Biochemist: The target is the DUF2934 domain-containing protein from Roseomonas genomospecies 6.

Target sequence: MLRSDQLTDTYGDDRYLRRWTIVGGQARCTEDAYPMATTPPTVLDGQRRDNALVRERLAAVEVLEDARLLLARVAALPALPAETVPSIDHAGQPTTATNPAWVEWQSALAAERDADDLTRAYALVRQGRPPDPAPGDDPSPEWLAYRDAMAVIESAD

Starting minibinder: SSRRLRRIREGRSDILINLKNMRPSKEFFRLLNRLADAIDNARDFLKSGDDDEDEEEDLYDEVFDIIDEIRREAERYKRR

Predicted complex (target, then binder):
Amino acid sequence: MLRSDQLTDTYGDDRYLRRWTIVGGQARCTEDAYPMATTPPTVLDGQRRDNALVRERLAAVEVLEDARLLLARVAALPALPAETVPSIDHAGQPTTATNPAWVEWQSALAAERDADDLTRAYALVRQGRPPDPAPGDDPSPEWLAYRDAMAVIESAD
Amino acid sequence: SSRRLRRIREGRSDILINLKNMRPSKEFFRLLNRLADAIDNARDFLKSGDDDEDEEEDLYDEVFDIIDEIRREAERYKRR
């Protein structure tokens, strides 16, 4: 359904202010939008605040849903492996060895982290390259974040 | 607000990093289950449209407390 960044405030060349609410877990507009020209400014401001709160709530839901999906993928990994298993050494004596299932389990978690890092790196780069620092100036935090995101993308290629 | 959203996004990444450093165990899956429940509760509250700010804060605090527990558990294994 609608995502938080799709909940626009106005329509009709900004002549009408939408009234967003949450119904049944989804954002809904009422049909009685406020006409901008004839609605008191305090009512319009209150509605803009309410609309922003709905967008904020949906943005939080979207982040929590992403986290929940991640936990579901972790829970779907093979049954919890022991770190070691019984083994036999060259002399036929009992010993322990690393469980290959444990290594695979650890690799699956690392792969999820790497995919998550790459997704965030692409999202940051899509926002656009920040200005270069002037000669002699320290880079901005935004510039450093962009550089680091590019490094993540380059290392995955 | 936007600070809370950033905390949640960073906490998601922290989950992956810290779970990689933990031994799979009953405690590992207990923490996963508790975190999933806390996330479900916060998500469901937000979707209800209820504007009780104290309840919202309590639900977020539970999520963050469990992420902190995961971080502390992971640090114990890193220092072994």

Structural biologist: Every structure and binding outcome here comes from prediction, not measurement.

Biochemist: What does K26V+I39T do to the starting binder?

Structural biologist: It is expected to reduce affinity sharply, so the start remains the incumbent. Binder K26 only grazes target L80, while I39, in helix 2, rests against target L64 and R68. The variant has no reliable pose. A smaller, polar threonine may suit that patch poorly, but either mutation could be responsible.

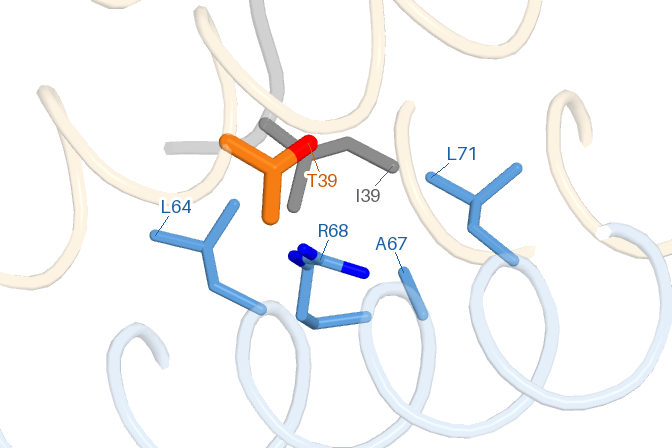
Binder I39T near target L64, A67, R68 and L71, with the old side chain gray, the new one orange and target residues blue. In every panel, a dashed line is a polar contact in that particular model; a bond that most other predictions lack is treated as absent in the text.

Biochemist: What about R23Y+P24L, in the loop after helix 1?

Structural biologist: That is expected to be a weaker binder and is dropped. Binder position 23 trades a salt bridge with target E83 for contact with W102. Leucine at 24 keeps proline's contact with target W105, but exchanges L80 and W102 for L109. Losing the charge pair or proline's rigidity may outweigh the new contacts.

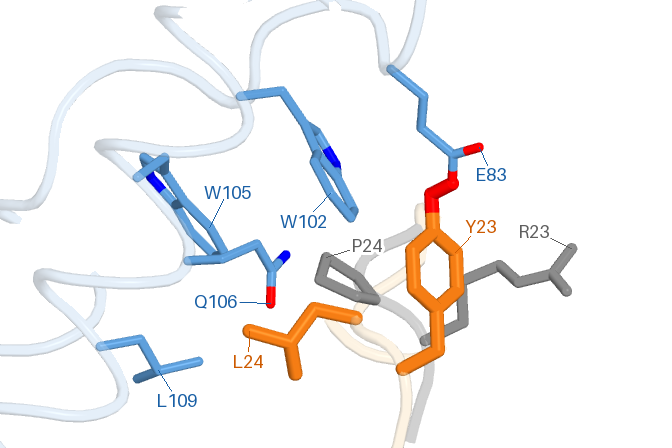
R23Y+P24L near target E83, W102, W105 and L109, with the old binder overlaid on the new pose.

Biochemist: And I8V+L35S?

Structural biologist: The pair is predicted to be harmless but no improvement, so the incumbent stays. Binder V8 still meets target V63 and L64. Serine at 35 hardly reaches leucine's partner, target L71, and binder S1 loses a backbone hydrogen bond to target E56. Both losses appear tolerable here.

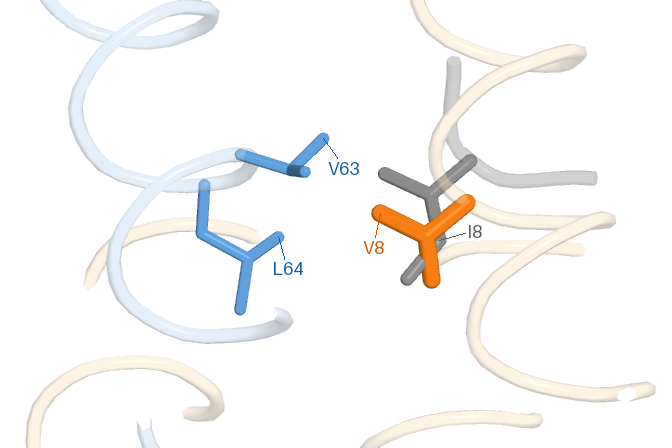
I8V beside target V63 and L64.

Biochemist: How does F29I+D50S fare?

Structural biologist: It is far less likely to bind, by the model, and is set aside. In the incumbent, F29 lies against target L80, and D50 makes a backbone hydrogen bond to target R57. Without a trustworthy pose for the variant, it is unclear which mutation matters.

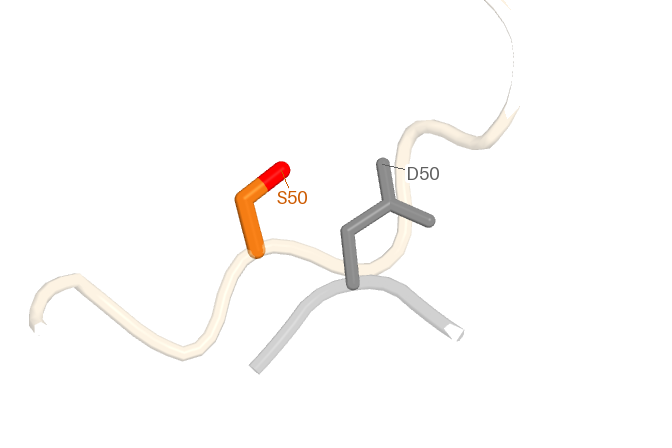
D50S, with no target residue close enough to draw.

Biochemist: What happens with S13Y+P24W?

Structural biologist: It is predicted to be very harmful, so the start stands. Binder S13 originally hydrogen-bonds to target R120, and P24 nestles among target L80, W102 and W105. Large aromatics might crowd these sites, though there is no dependable pose to confirm that.

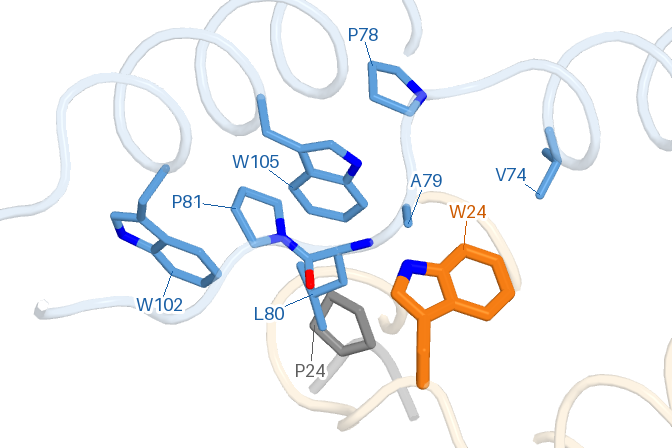
P24W among target V74, L80, W102 and W105.

Biochemist: And R9F+Y77N?

Structural biologist: This is expected to enhance affinity and becomes the incumbent. Binder position 9 switches from target V63 to R120, while 77 has no lasting contact before or after. Binder R79 replaces R23 in bridging to target E83, and the binder's S13 and P24 lose target R120 and W105, respectively. An aromatic face against arginine could help, but neither mutation is tested alone.

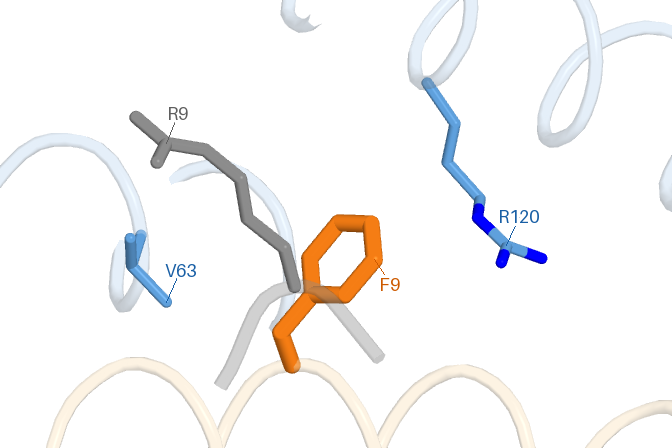
R9F with target V63 and R120.

Biochemist: On that background, what does I39V+D40V do?

Structural biologist: It is expected to be a much weaker binder, with no credible pose, and is discarded. Binder I39 touches target L64 and R68, and D40 forms a salt bridge with that same arginine. Trimming one and removing the other's charge plausibly loosens helix 2's hold.

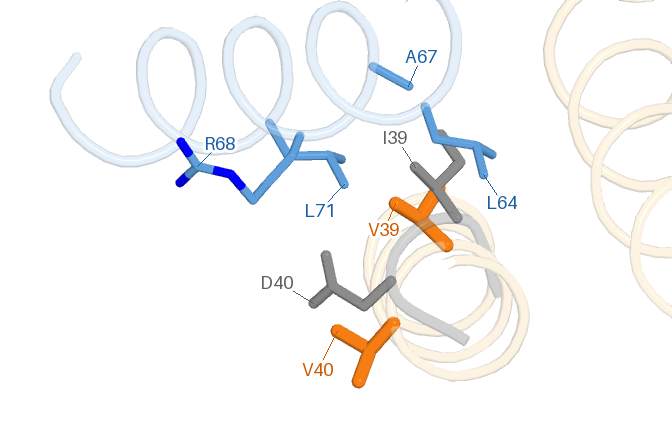
I39V+D40V facing target L64, A67, R68 and L71.

Biochemist: What about I39V+E56K?

Structural biologist: This is expected to reduce affinity greatly, leaving the incumbent in place. The pose shifts, and neither new side chain holds a steady contact. Position 39 loses target L64 and R68, and the binder's E56 gives up its salt bridge to target R57, which lysine would probably repel.

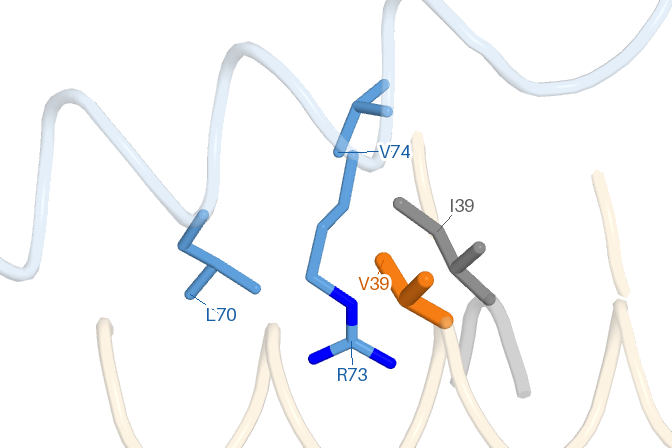
I39V near target L70, R73 and V74, with the old binder overlaid on the new pose.

Biochemist: How about F9W+P24S?

Structural biologist: Predicted affinity is about unchanged, so it isn't adopted. Binder W9 leaves target R120 for V63, A67 and L70, while S24 only brushes target L80. Binder S13 regains target R120, but binder R12 loses target L70. Gains and losses may cancel.

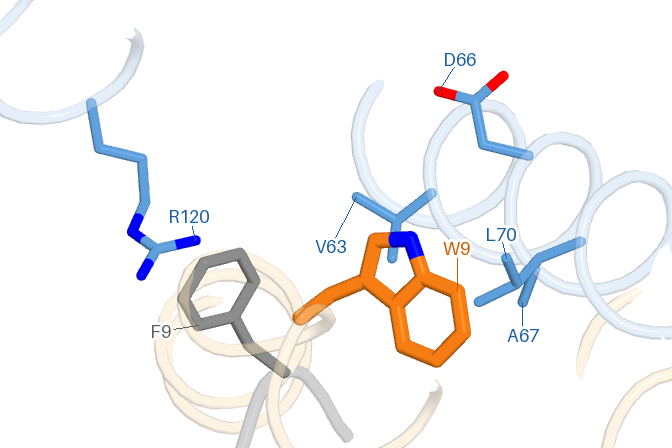
F9W with target V63, A67, L70 and R120.

Biochemist: And I8A+I39V?

Structural biologist: That is predicted to be harmful and isn't kept. Alanine at 8 loses target V63 and L64, and binder F9 comes off target R120. V39 still reaches target L64 and R68, hinting that its partner mutations contributed to the larger losses earlier.

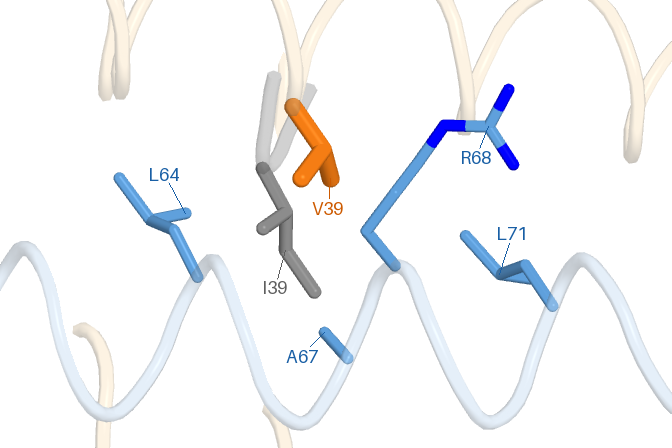
I39V beside target L64, A67, R68 and L71.

Biochemist: What comes of A36F+R43K?

Structural biologist: By the model it is much less likely to bind, so the incumbent holds. Binder F36 extends beyond target R68 to L71, A72 and A75. K43 keeps target L64 and E65, adding a salt bridge to the latter. Binder K47 does lose a backbone hydrogen bond with target G25, but the contacts don't readily explain so large a drop.

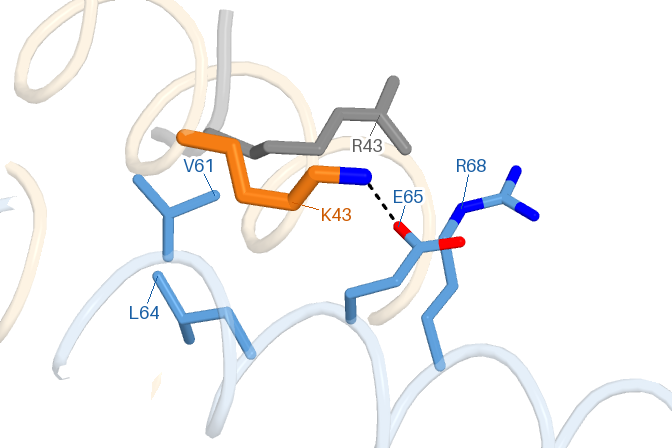
R43K among target V61, L64, E65 and R68.

Biochemist: What about L16E+E56W?

Structural biologist: It is expected to reduce affinity severely and is rejected, with no convincing pose. Binder L16 lies against target L70, E112, R113 and D116, so glutamate there might be repelled by the acidic neighbours. Tryptophan at binder position 56 also cannot keep the salt bridge to target R57.

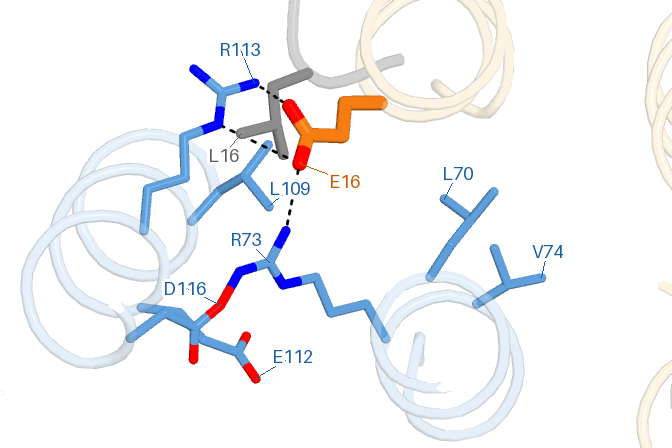
L16E near target L70, E112, R113 and D116.

Biochemist: And F29H+R79Q?

Structural biologist: This variant is expected to be a weaker binder, so nothing carries forward. The more polar histidine loses target L80, neutral glutamine loses the salt bridge to target E83, and binder L32 slips off target L71. Any of these could contribute.

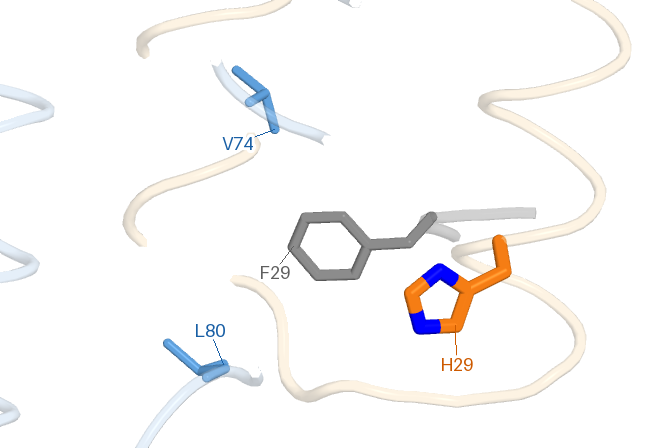
F29H with target V74 and L80.

Biochemist: What does I8E+R12L do?

Structural biologist: It is predicted to be helpful and gives the new incumbent. Binder I8 had touched target V63 and L64. R12 had touched target A67 and L70 and paired with D116, but sat near the positive R73. Now the pose shifts, neither new residue makes steady contact, and binder S2 gains hydrogen bonds to target E56 and contact with A59. The benefit may come from reseating helix 1 or relieving charge repulsion.

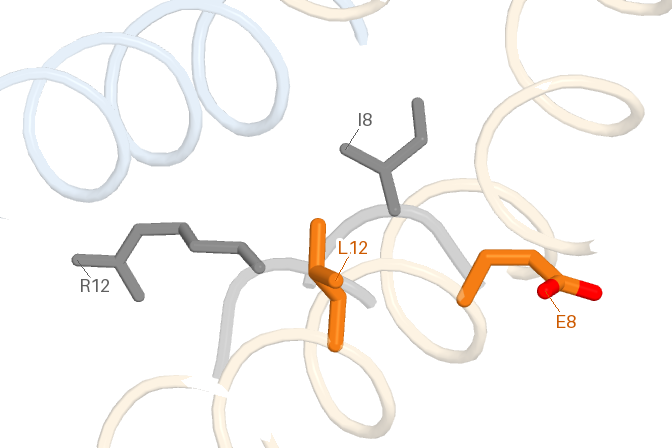
I8E+R12L, with the old binder overlaid on the new pose and no target residue close enough to draw.

Biochemist: From there, how does L5M+R43F fare?

Structural biologist: It is predicted to be strongly harmful and is dropped. Binder M5 retains target A60, V63 and L64, while F43 adds target V61 to L64 and E65. However, binder A36 and D40 lose packing against target R68, and I39 loses target A67. Disturbing helix 2 may cost more than a new salt bridge from binder R6 to target D66 returns.

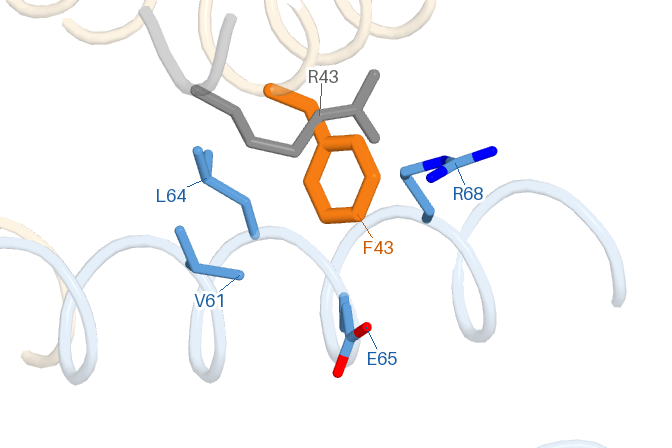
R43F among target V61, L64, E65 and R68.

Biochemist: And S2H+R3Y?

Structural biologist: It is about as likely to bind, by the model, and the incumbent stays. Histidine preserves serine's hydrogen bonds to target E56 and its contacts with A59 and A60. Binder R3 only skims target E56, so little seems lost when tyrosine makes no stable contact.

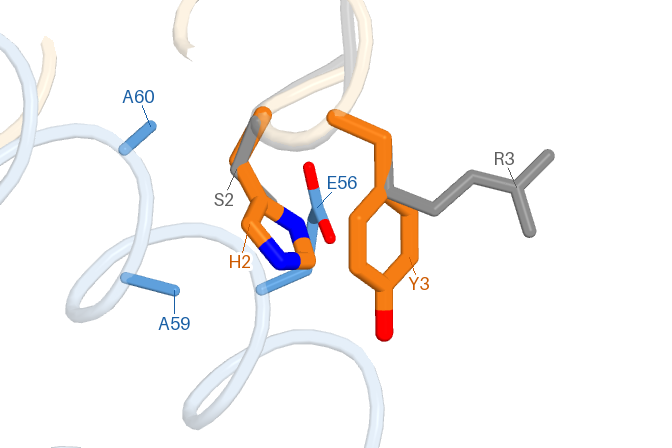
S2H+R3Y near target E56, A59 and A60, with the old binder overlaid on the new pose.

Biochemist: What about A42L+K78R?

Structural biologist: That is expected to be a stronger binder and is kept. Binder A42 scarcely reaches target L64, whereas leucine settles against it. Position 78 has no steady contact either way. Binder I39 loses target A67, and R43 loses target E65. Fuller hydrophobic packing around L64 is a plausible explanation, though the mutations aren't separated.

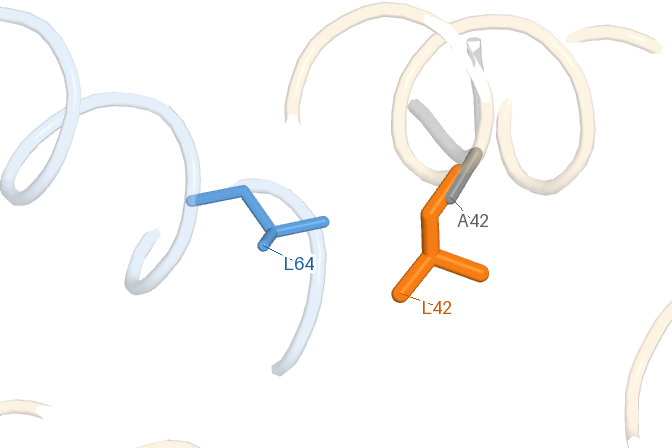
A42L beside target L64.

Biochemist: Which design is best overall?

Structural biologist: That one, carrying I8E+R9F+R12L+A42L+Y77N+K78R. It is expected to be a far stronger binder than the start, and its interface is confidently predicted.

Final sequence: SSRRLRREFEGLSDILINLKNMRPSKEFFRLLNRLADAIDNLRDFLKSGDDDEDEEEDLYDEVFDIIDEIRREAERNRRR

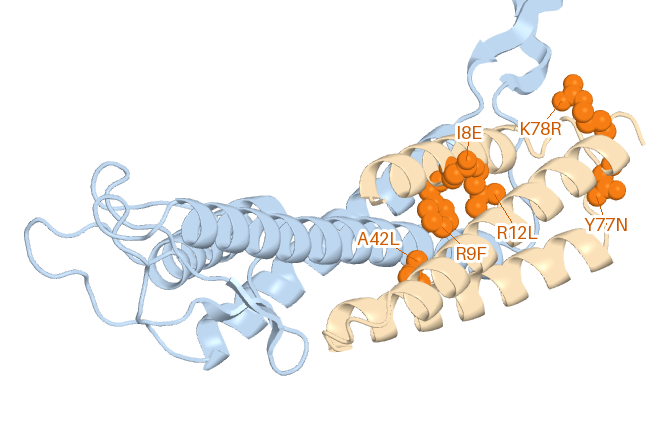
The final complex, with the target pale blue, the binder pale orange and side chains that differ from the start as orange spheres.

Biochemist: So what does this target want from a binder?

Structural biologist: The predictions favor hydrophobic coverage of the target helix around L64, supplied by binder L5, F9, I39 and L42. Binder L46 extends it to target V61, L16 to target L70 and V74, and I17 and L19 to target W102 and L80.

Around that patch, they favor complementary polar groups: acids at binder 40 and 56 for target R68 and R57, lysine at 20 for target E83, and a hydrogen-bonding residue at 2 for target E56.

They disfavor variants that remove those acids, put a charge at 16, shrink 39, replace F29 or add aromatic bulk at 36 or 43. Because the mutations come in pairs, each warning is an inference. Extra contacts alone do not ensure better predicted binding, so judge each substitution by how the whole binder sits afterward.